# Fitting a nanobody to a DUF2815 family protein

How does a binder grip a surface built largely of loops and crowded with charge? This site on a DUF2815 family protein mixes lysines, arginines and acidic residues with a few nonpolar side chains. Any polar group that a nanobody buries here gives up water and needs a partner in return.

Target sequence: MKITLTSVRGAFLNLFEAKTVGGEGEPRHSGAFVIVPGSENAKKLAAGLTAVAKDKWAGKADGILKDLKGKGRVCYREEPLSKDGEVYDGFEGMHSLNASNKARPLVIDRDKSPLTAADGKPYSGCYMNVSLELWAQDNQYGKRINATLKGVQFVKDGDAFGGGAPASPDEFDDLGVEEEEGETADICG

Starting nanobody: EVQLVESGGGVVQPGGSLRLSCAASGFTFSDYNMYWYRQAAGIERELIASILYNGYTYYVDSVKGRFTISRDNSENTMYLQMNSLRAEDTGLYYCAAERSYGPFWFVPPGKIYWGQGTLVTVSS

Folding the sequences together gives this model.
């Protein structure tokens, strides 16, 4: 089920370079998105969860969806993103949406021109329109409701999460380990 | 190696209380969603309560208001406070753990780790 979110803030963005988590699995492009409770975006997401669950599990959908919510196995959660009792920047009082894709999503500017990492946007804390597809997983790894990240359009600047613009690849290479400082600067994923 | 060790089970009369504990080792506790499952005789193991890596909780209707799940990340321990116990609460109570990836939850689900279970018997 296709859903477009309008003017949402995002965090933990891996739009241009796919990354693994915990050193396991295939690299994926990803983002976590701030969803305002009671907004049209929240209503679309809630309706979408119900629709894909009903399409996949028919008469059992309501019970399965409730169980998945209890296990945190839905991409849209009516809770802020947090860890160890601390809410991540921008998520205070908000809902959260996680989306990912093995393929690089479309990333465009306000005028629909393509963006690259060198453009410095989208970044954590800016506002974006997000194109995604909700789908119900029911396989050997169990049941979940996932969001495939299809595209992101930069909308406007916002206060950056974590105190600044996203780091550049050059910054990481320069702060690398003691060995060959110049050598690590040109290694990309 | 991952270990989950339940304790606190026993025999109690209807209306009584018990507190179950699950001591965890072998993984970064704060990164895991933690679950209590119950298995009554002749029935499949069922989820009864969960506490996610971020502290959010869920309860099935049959225990809501009577049971309270909690966790102490500094002690690597999850708890289940069970009040107003009923005969239908009798069963084996299992601790379970599943890694959460926080903002990167898209990672394929890993293995669910299980404890050995602790027996709760509610009888007069």
């Amino acid at each position: 089920m296709k859903i477009t979110l309008t003017s949402v803030r995002g965090a933990f963005l891996n739009l241009f370079e796919a990354k693994t988590v915990g050193g396991e699995g295939e690299p994926r492009h990803s983002g976590a998105f701030v969803i305002v409770p009671g907004s049209e975006n929240a209503k679309k997401l809630a309706a979408g969860l119900t629709a894909v669950a009903k399409d996949k599990w028919a008469g059992k959908a309501d019970g399965i969806l409730k169980d998945l919510k209890g296990k945190g196995r839905v991409c849209y959660r009516e809770e802020p993103l947090s860890k160890d009792g601390e809410v991540y920047d921008g998520f205070e009082g908000m809902h959260s949406l996680n989306a990912s894709n093995k393929a690089r999503p479309l990333v465009i500017d306000r005028d629909k021109s393509p963006l690259t990492a060198a453009d410095g946007k989208p970044y954590s804390g800016c506002y974006m329109n997000v194109s995604l597809e909700l789908w119900a997983q029911d396989n050997q790894y169990g049941k979940r409701i996932n969001a495939t990240l299809k595209g992101v359009q930069f909308v406007k600047d916002g206060d950056a999460f974590g105190g600044g613009a996203p780091a550049s690849p050059d910054e990481f290479d320069d702060l690398g380990v003691e060995e060959e400082e110049g050598e690590t600067a040109d290694i990309c994923g | 190696e991952v270990q989950l060790v339940e304790s606190g089970g026993g025999v109690v009369q209807p209306g009584g209380s018990l507190r179950l504990s699950c001591a965890a080792s072998g993984f970064t506790f704060s990164d895991y969603n933690m679950y209590w499952y119950r298995q009554a005789a002749g029935i499949e193991r069922e989820l009864i309560a969960s506490i996610l890596y971020n502290g959010y909780t869920y309860y099935v209707d049959s225990v809501k208001g009577r049971f309270t799940i909690s966790r102490d990340n500094s002690e690597n321990t999850m708890y289940l406070q069970m009040n107003s116990l009923r005969a239908e609460d009798t069963g084996l109570y299992y601790c379970a753990a599943e890694r959460s990836y926080g903002p990167f939850w898209f990672v394929p689900p890993g293995k669910i780790y299980w404890g050995q279970g602790t027996l709760v018997t509610v009888s007069s």

All structures and binding effects described here are computed, and none is measured. Numbering is sequential along each chain, without an antibody scheme.

At the start, the binder's Asp31, Asp61 and Glu98 form salt bridges with target Lys83, Lys66 and Arg73, respectively, while its CDR3 loop lies against target Val21, Asn98 and Arg144. Each candidate is built on and compared with the baseline, the best design so far.

## Candidate 1: Y53W + Y58T + V107A

In the binder's CDR2, Tyr53 hydrogen-bonds to the backbone of target Ser82 and rests on Lys83, while Tyr58 meets target Gly70. CDR3's Val107 touches target Val21 and makes a backbone hydrogen bond to Arg144. Do these changes raise, lower or preserve binding?

Result: They lower predicted binding sharply. No reliable binding arrangement emerges, so contacts cannot show which change is responsible.

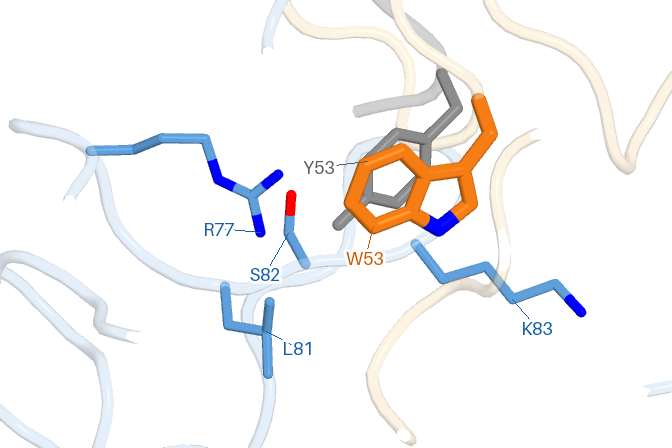
Y53W is shown with target Arg77, Leu81, Ser82 and Lys83, with the old side chain gray, the new one orange and target residues blue. Only one of the repeated predictions is pictured each time, with dashes for its possible hydrogen bonds; the text goes by what most predictions agree on, which may be fewer bonds.

## Candidate 2: L52N + G102W + W105I

Binder Leu52 grazes the target around Lys71, and binder Gly102 around Leu81. CDR3's Trp105 nestles among target Arg73, Val74, Cys75, Asn98, Arg144 and Asn146. How does this candidate fare against the baseline?

Result: It is predicted to fare far worse, and cannot be placed with confidence. Losing the large ring or adding bulk at a glycine could each disturb CDR3.

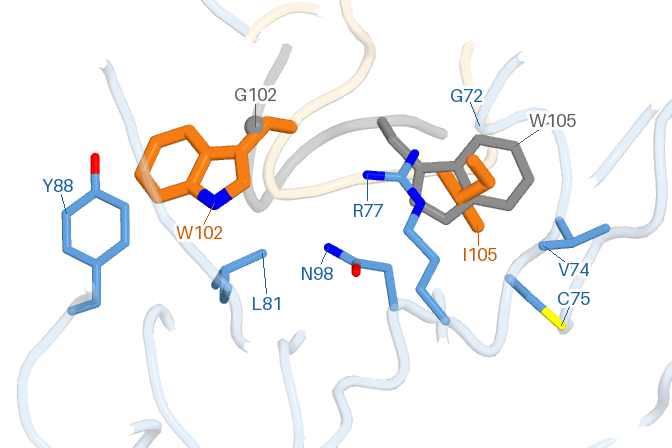
W105I and G102W are shown with target residues including Val74, Cys75, Leu81 and Asn98.

## Candidate 3: S30G + N54L + P103N

In CDR1, Ser30 brushes target Lys83 and Asp84. CDR2's Asn54 rests on target Ser82, and CDR3's Pro103 on target Phe12 and Leu81. Is this combination likely to harm binding?

Result: Yes, the predicted harm is severe. There is no dependable complex to inspect, though a polar asparagine may suit the nonpolar neighbours of position 103 poorly.

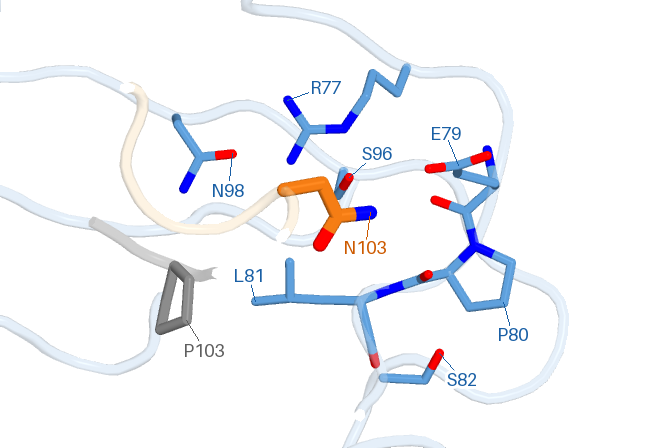
P103N is overlaid on the earlier pose, near target Arg77, Leu81 and Asn98.

## Candidate 4: Y56G + W105F + P109G

CDR2's Tyr56 lies against target Glu79 and Pro80. In CDR3, Trp105 fills the pocket around target Val74 and Asn98, and Pro109 touches target Arg144. Is shrinking all three harmful or helpful?

Result: Harmful, by prediction. Gly56 has no lasting contact, Gly109 only skims the target, and Phe105 moves to target Lys19, Thr20, Val21 and Arg28. The loop appears to lose its seat, but no single change can be blamed.

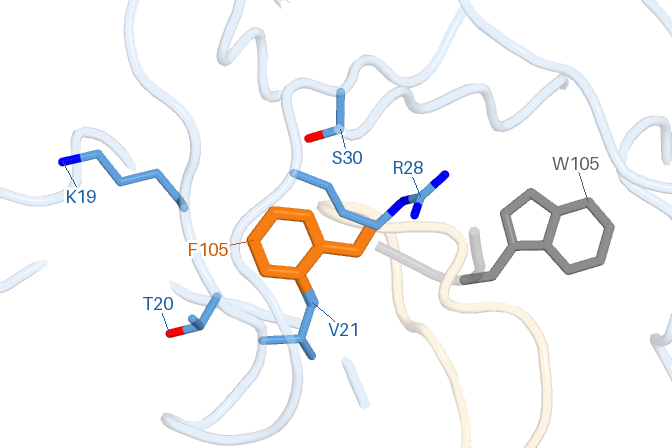
W105F is shown near target Lys19, Thr20, Val21 and Arg28, with the old binder overlaid on the new pose.

## Candidate 5: S30G + D31G + N54D

Binder Ser30 lightly touches target Lys83, with which binder Asp31 forms a salt bridge. Binder Asn54 contacts target Ser82. How do these changes alter the interaction?

Result: The modelled interaction is diminished. The binder shifts, and Asp54 gains a salt bridge to target Arg77, but neither glycine holds a contact. Losing the Lys83 pairing, or loosening CDR1, may outweigh that gain.

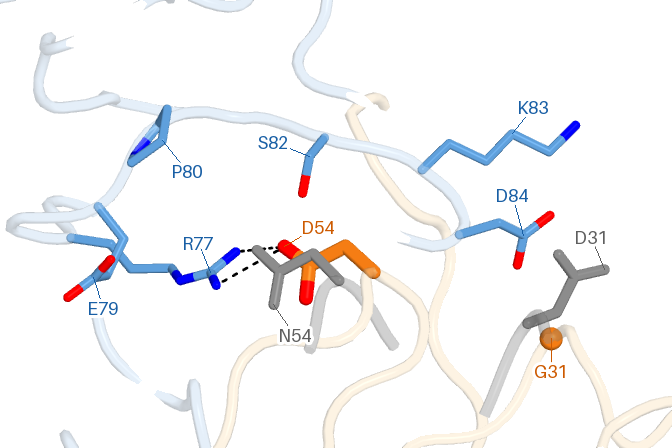
N54D and D31G are shown with target residues including Arg77, Ser82 and Lys83.

## Candidate 6: S30P + W105R + F106M

Binder Ser30 sits at the rim and Trp105 in its pocket, while binder Phe106 contacts target Val21, Arg28, Ser30 and Ser100. Can we order this candidate without worrying about losing binding?

Result: No, binding is expected to drop. The binder moves, Pro30 keeps no contact, and the CDR3 neighbours roughly trade places. Met106 takes the pocket, while Arg105 lands beside target Arg28, where the positive charges probably repel.

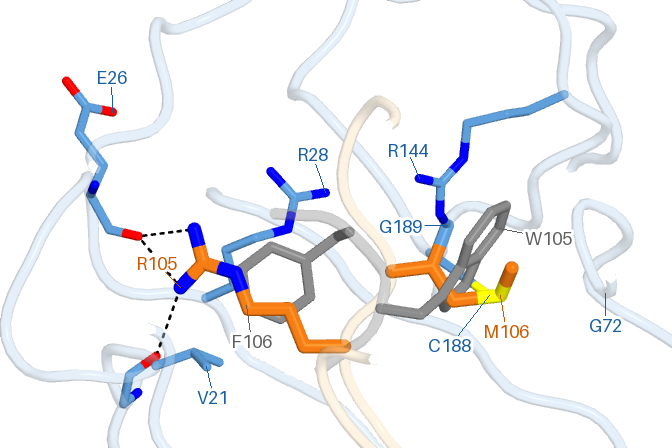
W105R and F106M are shown near target Val21, Glu26, Arg28 and Arg144, with the old binder overlaid on the new pose.

## Candidate 7: S50F + Y58E + R99G

CDR2's Ser50 hydrogen-bonds to the backbone of target Gly70, which binder Tyr58 also touches. CDR3's Arg99 has no consistent target partner. Is binding raised, lowered or preserved?

Result: Predicted binding is greatly lowered, with no trustworthy placement. Phenylalanine cannot supply serine's hydroxyl and may crowd the target loop, though the other changes could also matter.

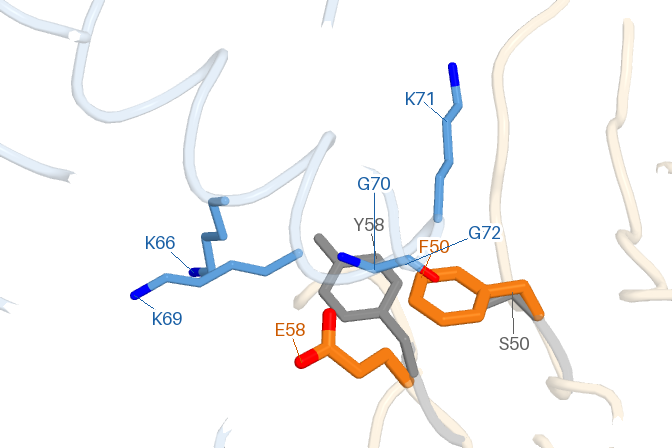
S50F and Y58E are overlaid on the earlier pose, near target Lys66, Gly70 and Lys71.

## Candidate 8: Y56T

Binder Tyr56 lays its ring against target Glu79 and Pro80. How does a threonine fare in its place?

Result: About equally, in the prediction, so the starting design remains the baseline. Thr56 gives up Pro80 but still touches Glu79 and now hydrogen-bonds to it. That bond plausibly compensates for the smaller surface.

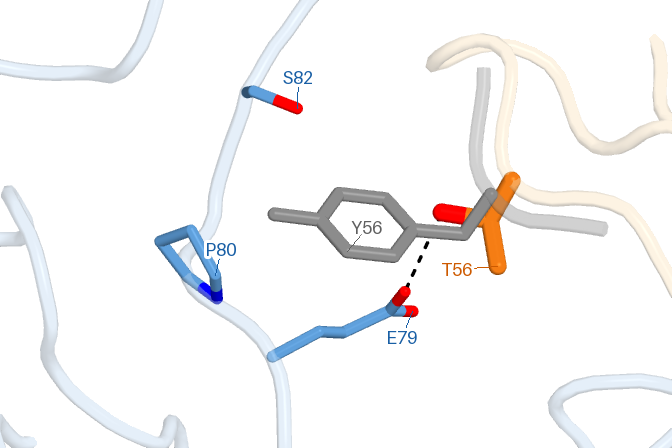
Y56T is shown with target Glu79, Pro80 and Ser82.

## Candidate 9: N54D + Y101L + W105Y

Binder Asn54 touches target Ser82, CDR3's Tyr101 touches target Val21, and binder Trp105 occupies the pocket. Are these changes likely to be harmful?

Result: No, they are predicted to be beneficial, and all three enter the baseline. Asp54 forms a salt bridge with target Arg77, while Leu101 merely grazes target Arg144. Tyr105 keeps the pocket contacts and adds hydrogen bonds to the backbone of target Arg73, Val74 and Ile145. Its hydroxyl may satisfy polar groups that tryptophan only covers, but this candidate cannot apportion the credit.

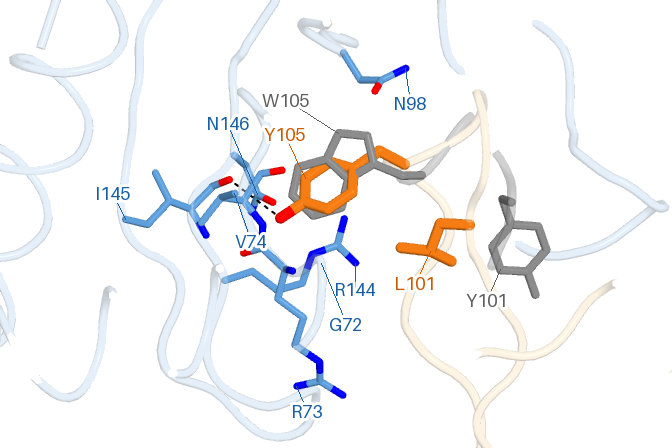
W105Y and Y101L are shown with target residues including Arg73, Val74, Arg144 and Ile145.

## Candidate 10: V107G

Binder Val107 rests on target Val21, and its backbone hydrogen-bonds to target Arg144. Is removing its side chain harmful or helpful?

Result: Very harmful, the prediction suggests, and no credible complex forms. Glycine could still make the backbone bond, so the likelier costs are lost nonpolar contact and a floppier loop. Candidate 1, which includes alanine here, is consistent with this.

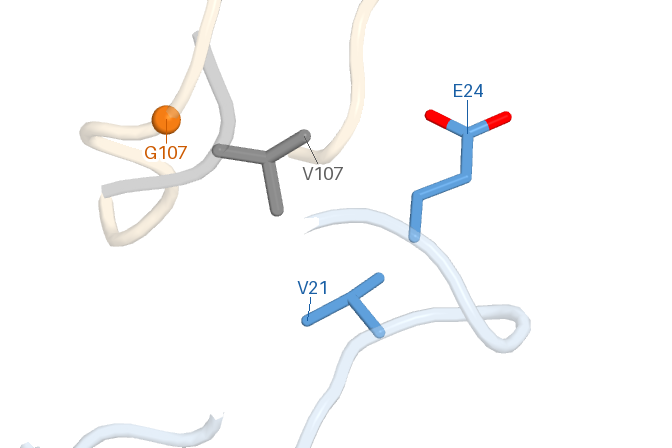
V107G is overlaid on the earlier pose, with target Val21 and Glu24.

## Candidate 11: P103V

In the current baseline, binder Pro103 sits against target Phe12, Leu81 and Tyr88. How does valine alter the interaction?

Result: The computed interaction is greatly enhanced, and P103V joins the baseline. Val103 keeps Phe12 and Tyr88 but leaves Leu81. The binder shifts, bringing its Asp31 near target Asp84 and its Asp54 near target Glu79, both pairings of like charge. These contacts do not explain the gain. Perhaps releasing proline's backbone constraint lets CDR3 settle better while staying nonpolar.

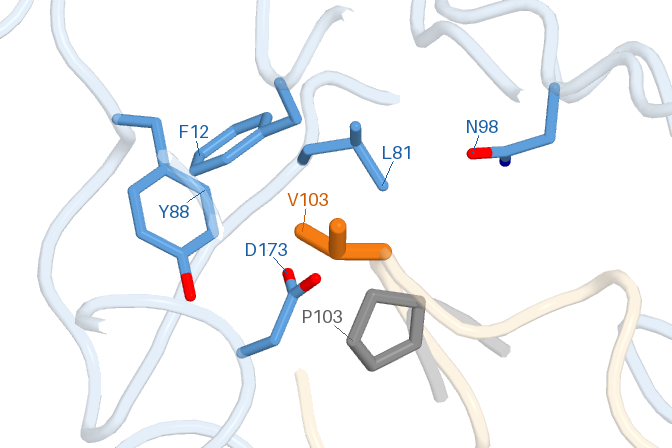
P103V is shown with target residues including Phe12, Leu81 and Tyr88.

## Candidate 12: Y105W

Binder Tyr105 now fills the pocket and hydrogen-bonds to the backbone of target Arg73, Val74, Cys75 and Ile145. Can we order the tryptophan version without fear of losing binding?

Result: No, predicted binding drops. Trp105 retains most of the packing but loses the hydrogen bonds. Because this change stands alone, it supports the inference that tyrosine's hydroxyl is worth more here than a larger ring.

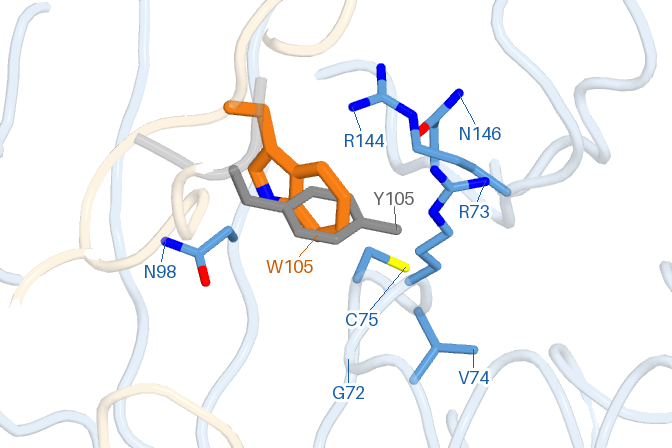
Y105W is shown with target residues including Arg73, Val74, Cys75 and Asn98.

## Candidate 13: Y56R

Binder Tyr56 leans on target Glu79. Does arginine raise, lower or preserve binding?

Result: It lowers predicted binding steeply, leaving no reliable structure to explain why. An acidic neighbour does not guarantee a salt bridge. Since neutral threonine is tolerated in the starting design, repulsion from nearby target Arg77 or Lys69 is one possibility.

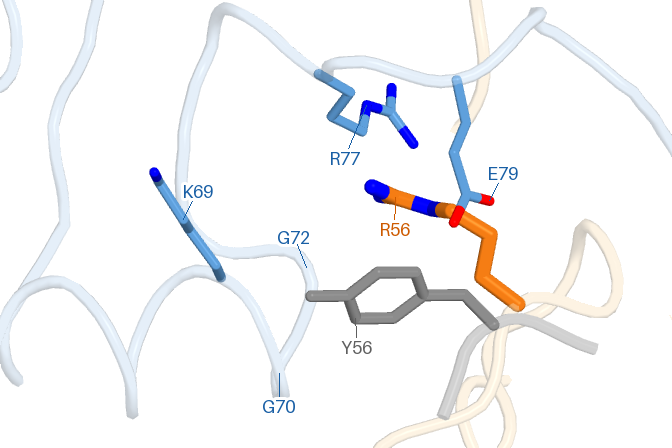
Y56R is shown with target residues including Lys69, Arg77 and Glu79.

## Candidate 14: P109G

Binder Pro109 now rests against target Tyr141. How does glycine fare by comparison?

Result: It fares far worse in the prediction. Gly109 hardly reaches Tyr141, the binder moves, and its Tyr58 loses target Lys66. Proline probably provides both a contact surface and a brace for CDR3.

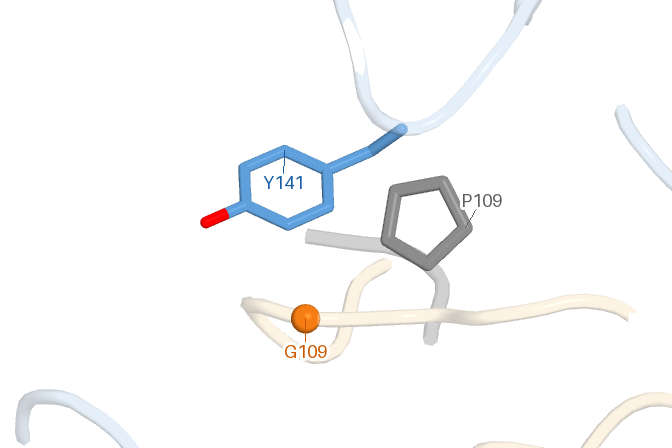
P109G is shown with target Tyr141, with the old binder overlaid on the new pose.

## Candidate 15: Y56H + Y105G + P109G

Binder Tyr56 touches target Glu79, binder Tyr105 bonds within the pocket, and binder Pro109 meets target Tyr141. Is replacing them likely to be harmful?

Result: Yes, a large loss is predicted. His56 hydrogen-bonds to Glu79, but the binder shifts and Gly105 leaves the pocket empty, just brushing target Asn98. P109G is very damaging alone, so the vacancy's own cost is unclear.

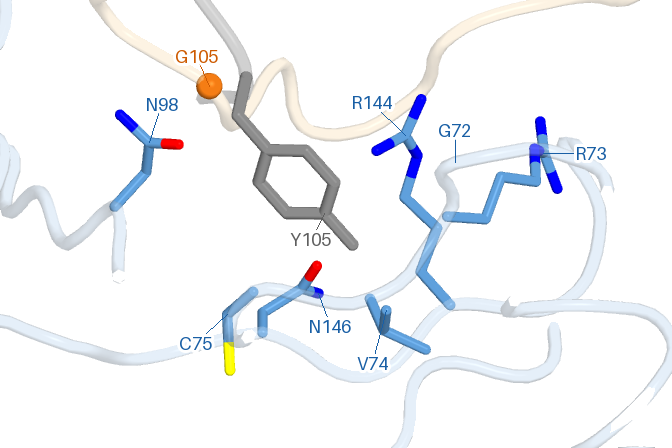
Y105G is shown with target residues including Val74, Asn98 and Arg144.

## Candidate 16: R99Y + Y105F + P109G

Binder Arg99 has no regular target contact, Tyr105 offers its hydroxyl to the target backbone, and Pro109 touches target Tyr141. Is this set harmful or helpful?

Result: Strongly harmful, as computed. In a shifted complex, Tyr99 reaches target Val21, while Phe105 keeps target Asn98 and Asn146 but lacks the hydroxyl's bonds. This fits a preference for tyrosine, although P109G again clouds the comparison.

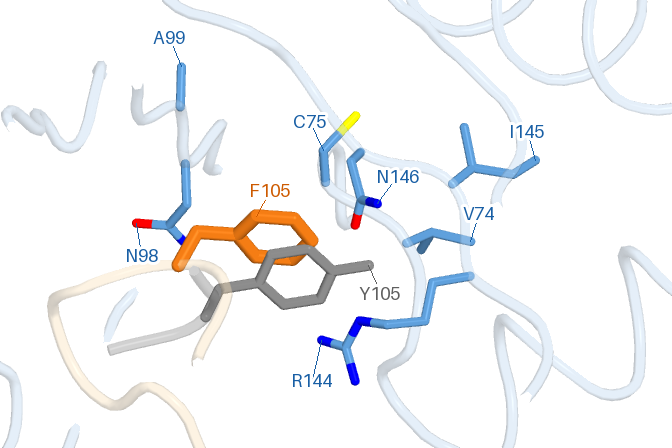
Y105F is shown with target residues including Val74, Asn98 and Asn146.

## Candidate 17: G110P

Gly110, in the binder's CDR3, makes no sustained contact with the target. How does proline alter the interaction?

Result: The predicted interaction is greatly diminished. Pro110 grazes target Arg144 and the binder repositions, its Asn73 gaining a hydrogen bond to target Asp84 as its Tyr37 loses one to target Lys71. Glycine may permit a backbone shape that proline forbids.

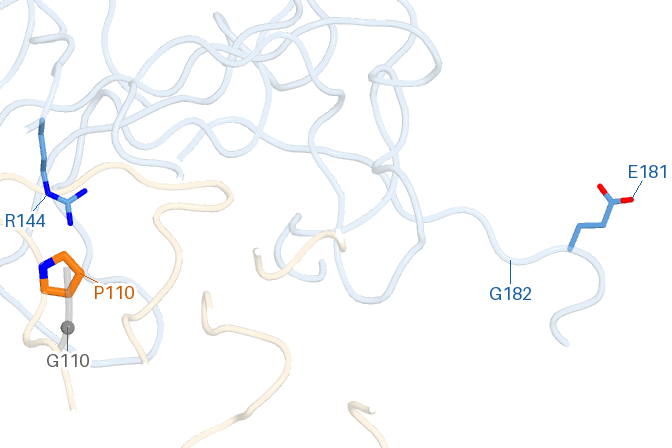
G110P is shown with target Arg144, Glu181 and Gly182.

## The final design

The best design is candidate 11, carrying N54D + Y101L + P103V + W105Y. It is predicted to bind far better than the start, and its interface is modelled with confidence.

Final sequence: EVQLVESGGGVVQPGGSLRLSCAASGFTFSDYNMYWYRQAAGIERELIASILYDGYTYYVDSVKGRFTISRDNSENTMYLQMNSLRAEDTGLYYCAAERSLGVFYFVPPGKIYWGQGTLVTVSS

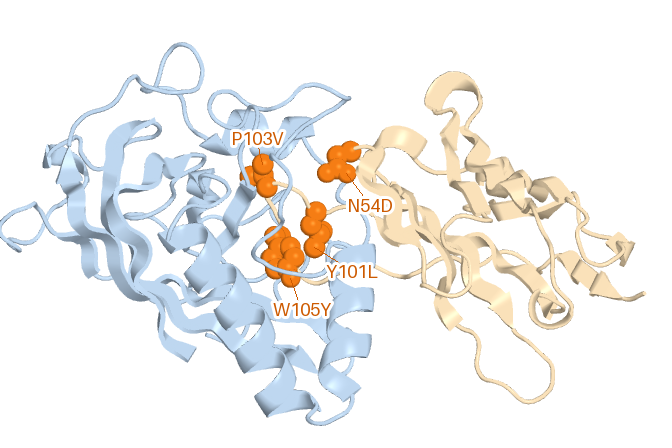
The final complex is shown with the target pale blue, the binder pale orange and the side chains that differ from the start as orange spheres.

## What this target wants

The predictions favor an interface carried by CDR3. At binder position 105 they prefer tyrosine, whose ring fills the pocket while its hydroxyl bonds to the target backbone. At 103 they prefer valine to proline, beside target Phe12 and Tyr88. They also favor keeping binder Val107 against target Val21, binder Pro109 against target Tyr141, and glycine at 110. Binder Phe104 and Phe106 add nonpolar contact, though neither is tested alone.

Around this core, the favored design pairs binder Asp31, Asp54, Asp61 and Glu98 with target Lys83, Arg77, Lys66 and Arg73, respectively. The separate worth of these pairs, like that of Leu101, remains unknown. Binder position 56 accepts tyrosine or, at least in the starting design, threonine.

The predictions argue against arginine at 56, glycine at 107 or 109, proline at 110, and giving up the hydroxyl at 105. They suggest judging loop stiffness position by position, since proline is disfavored at 103 and 110 yet worth keeping at 109.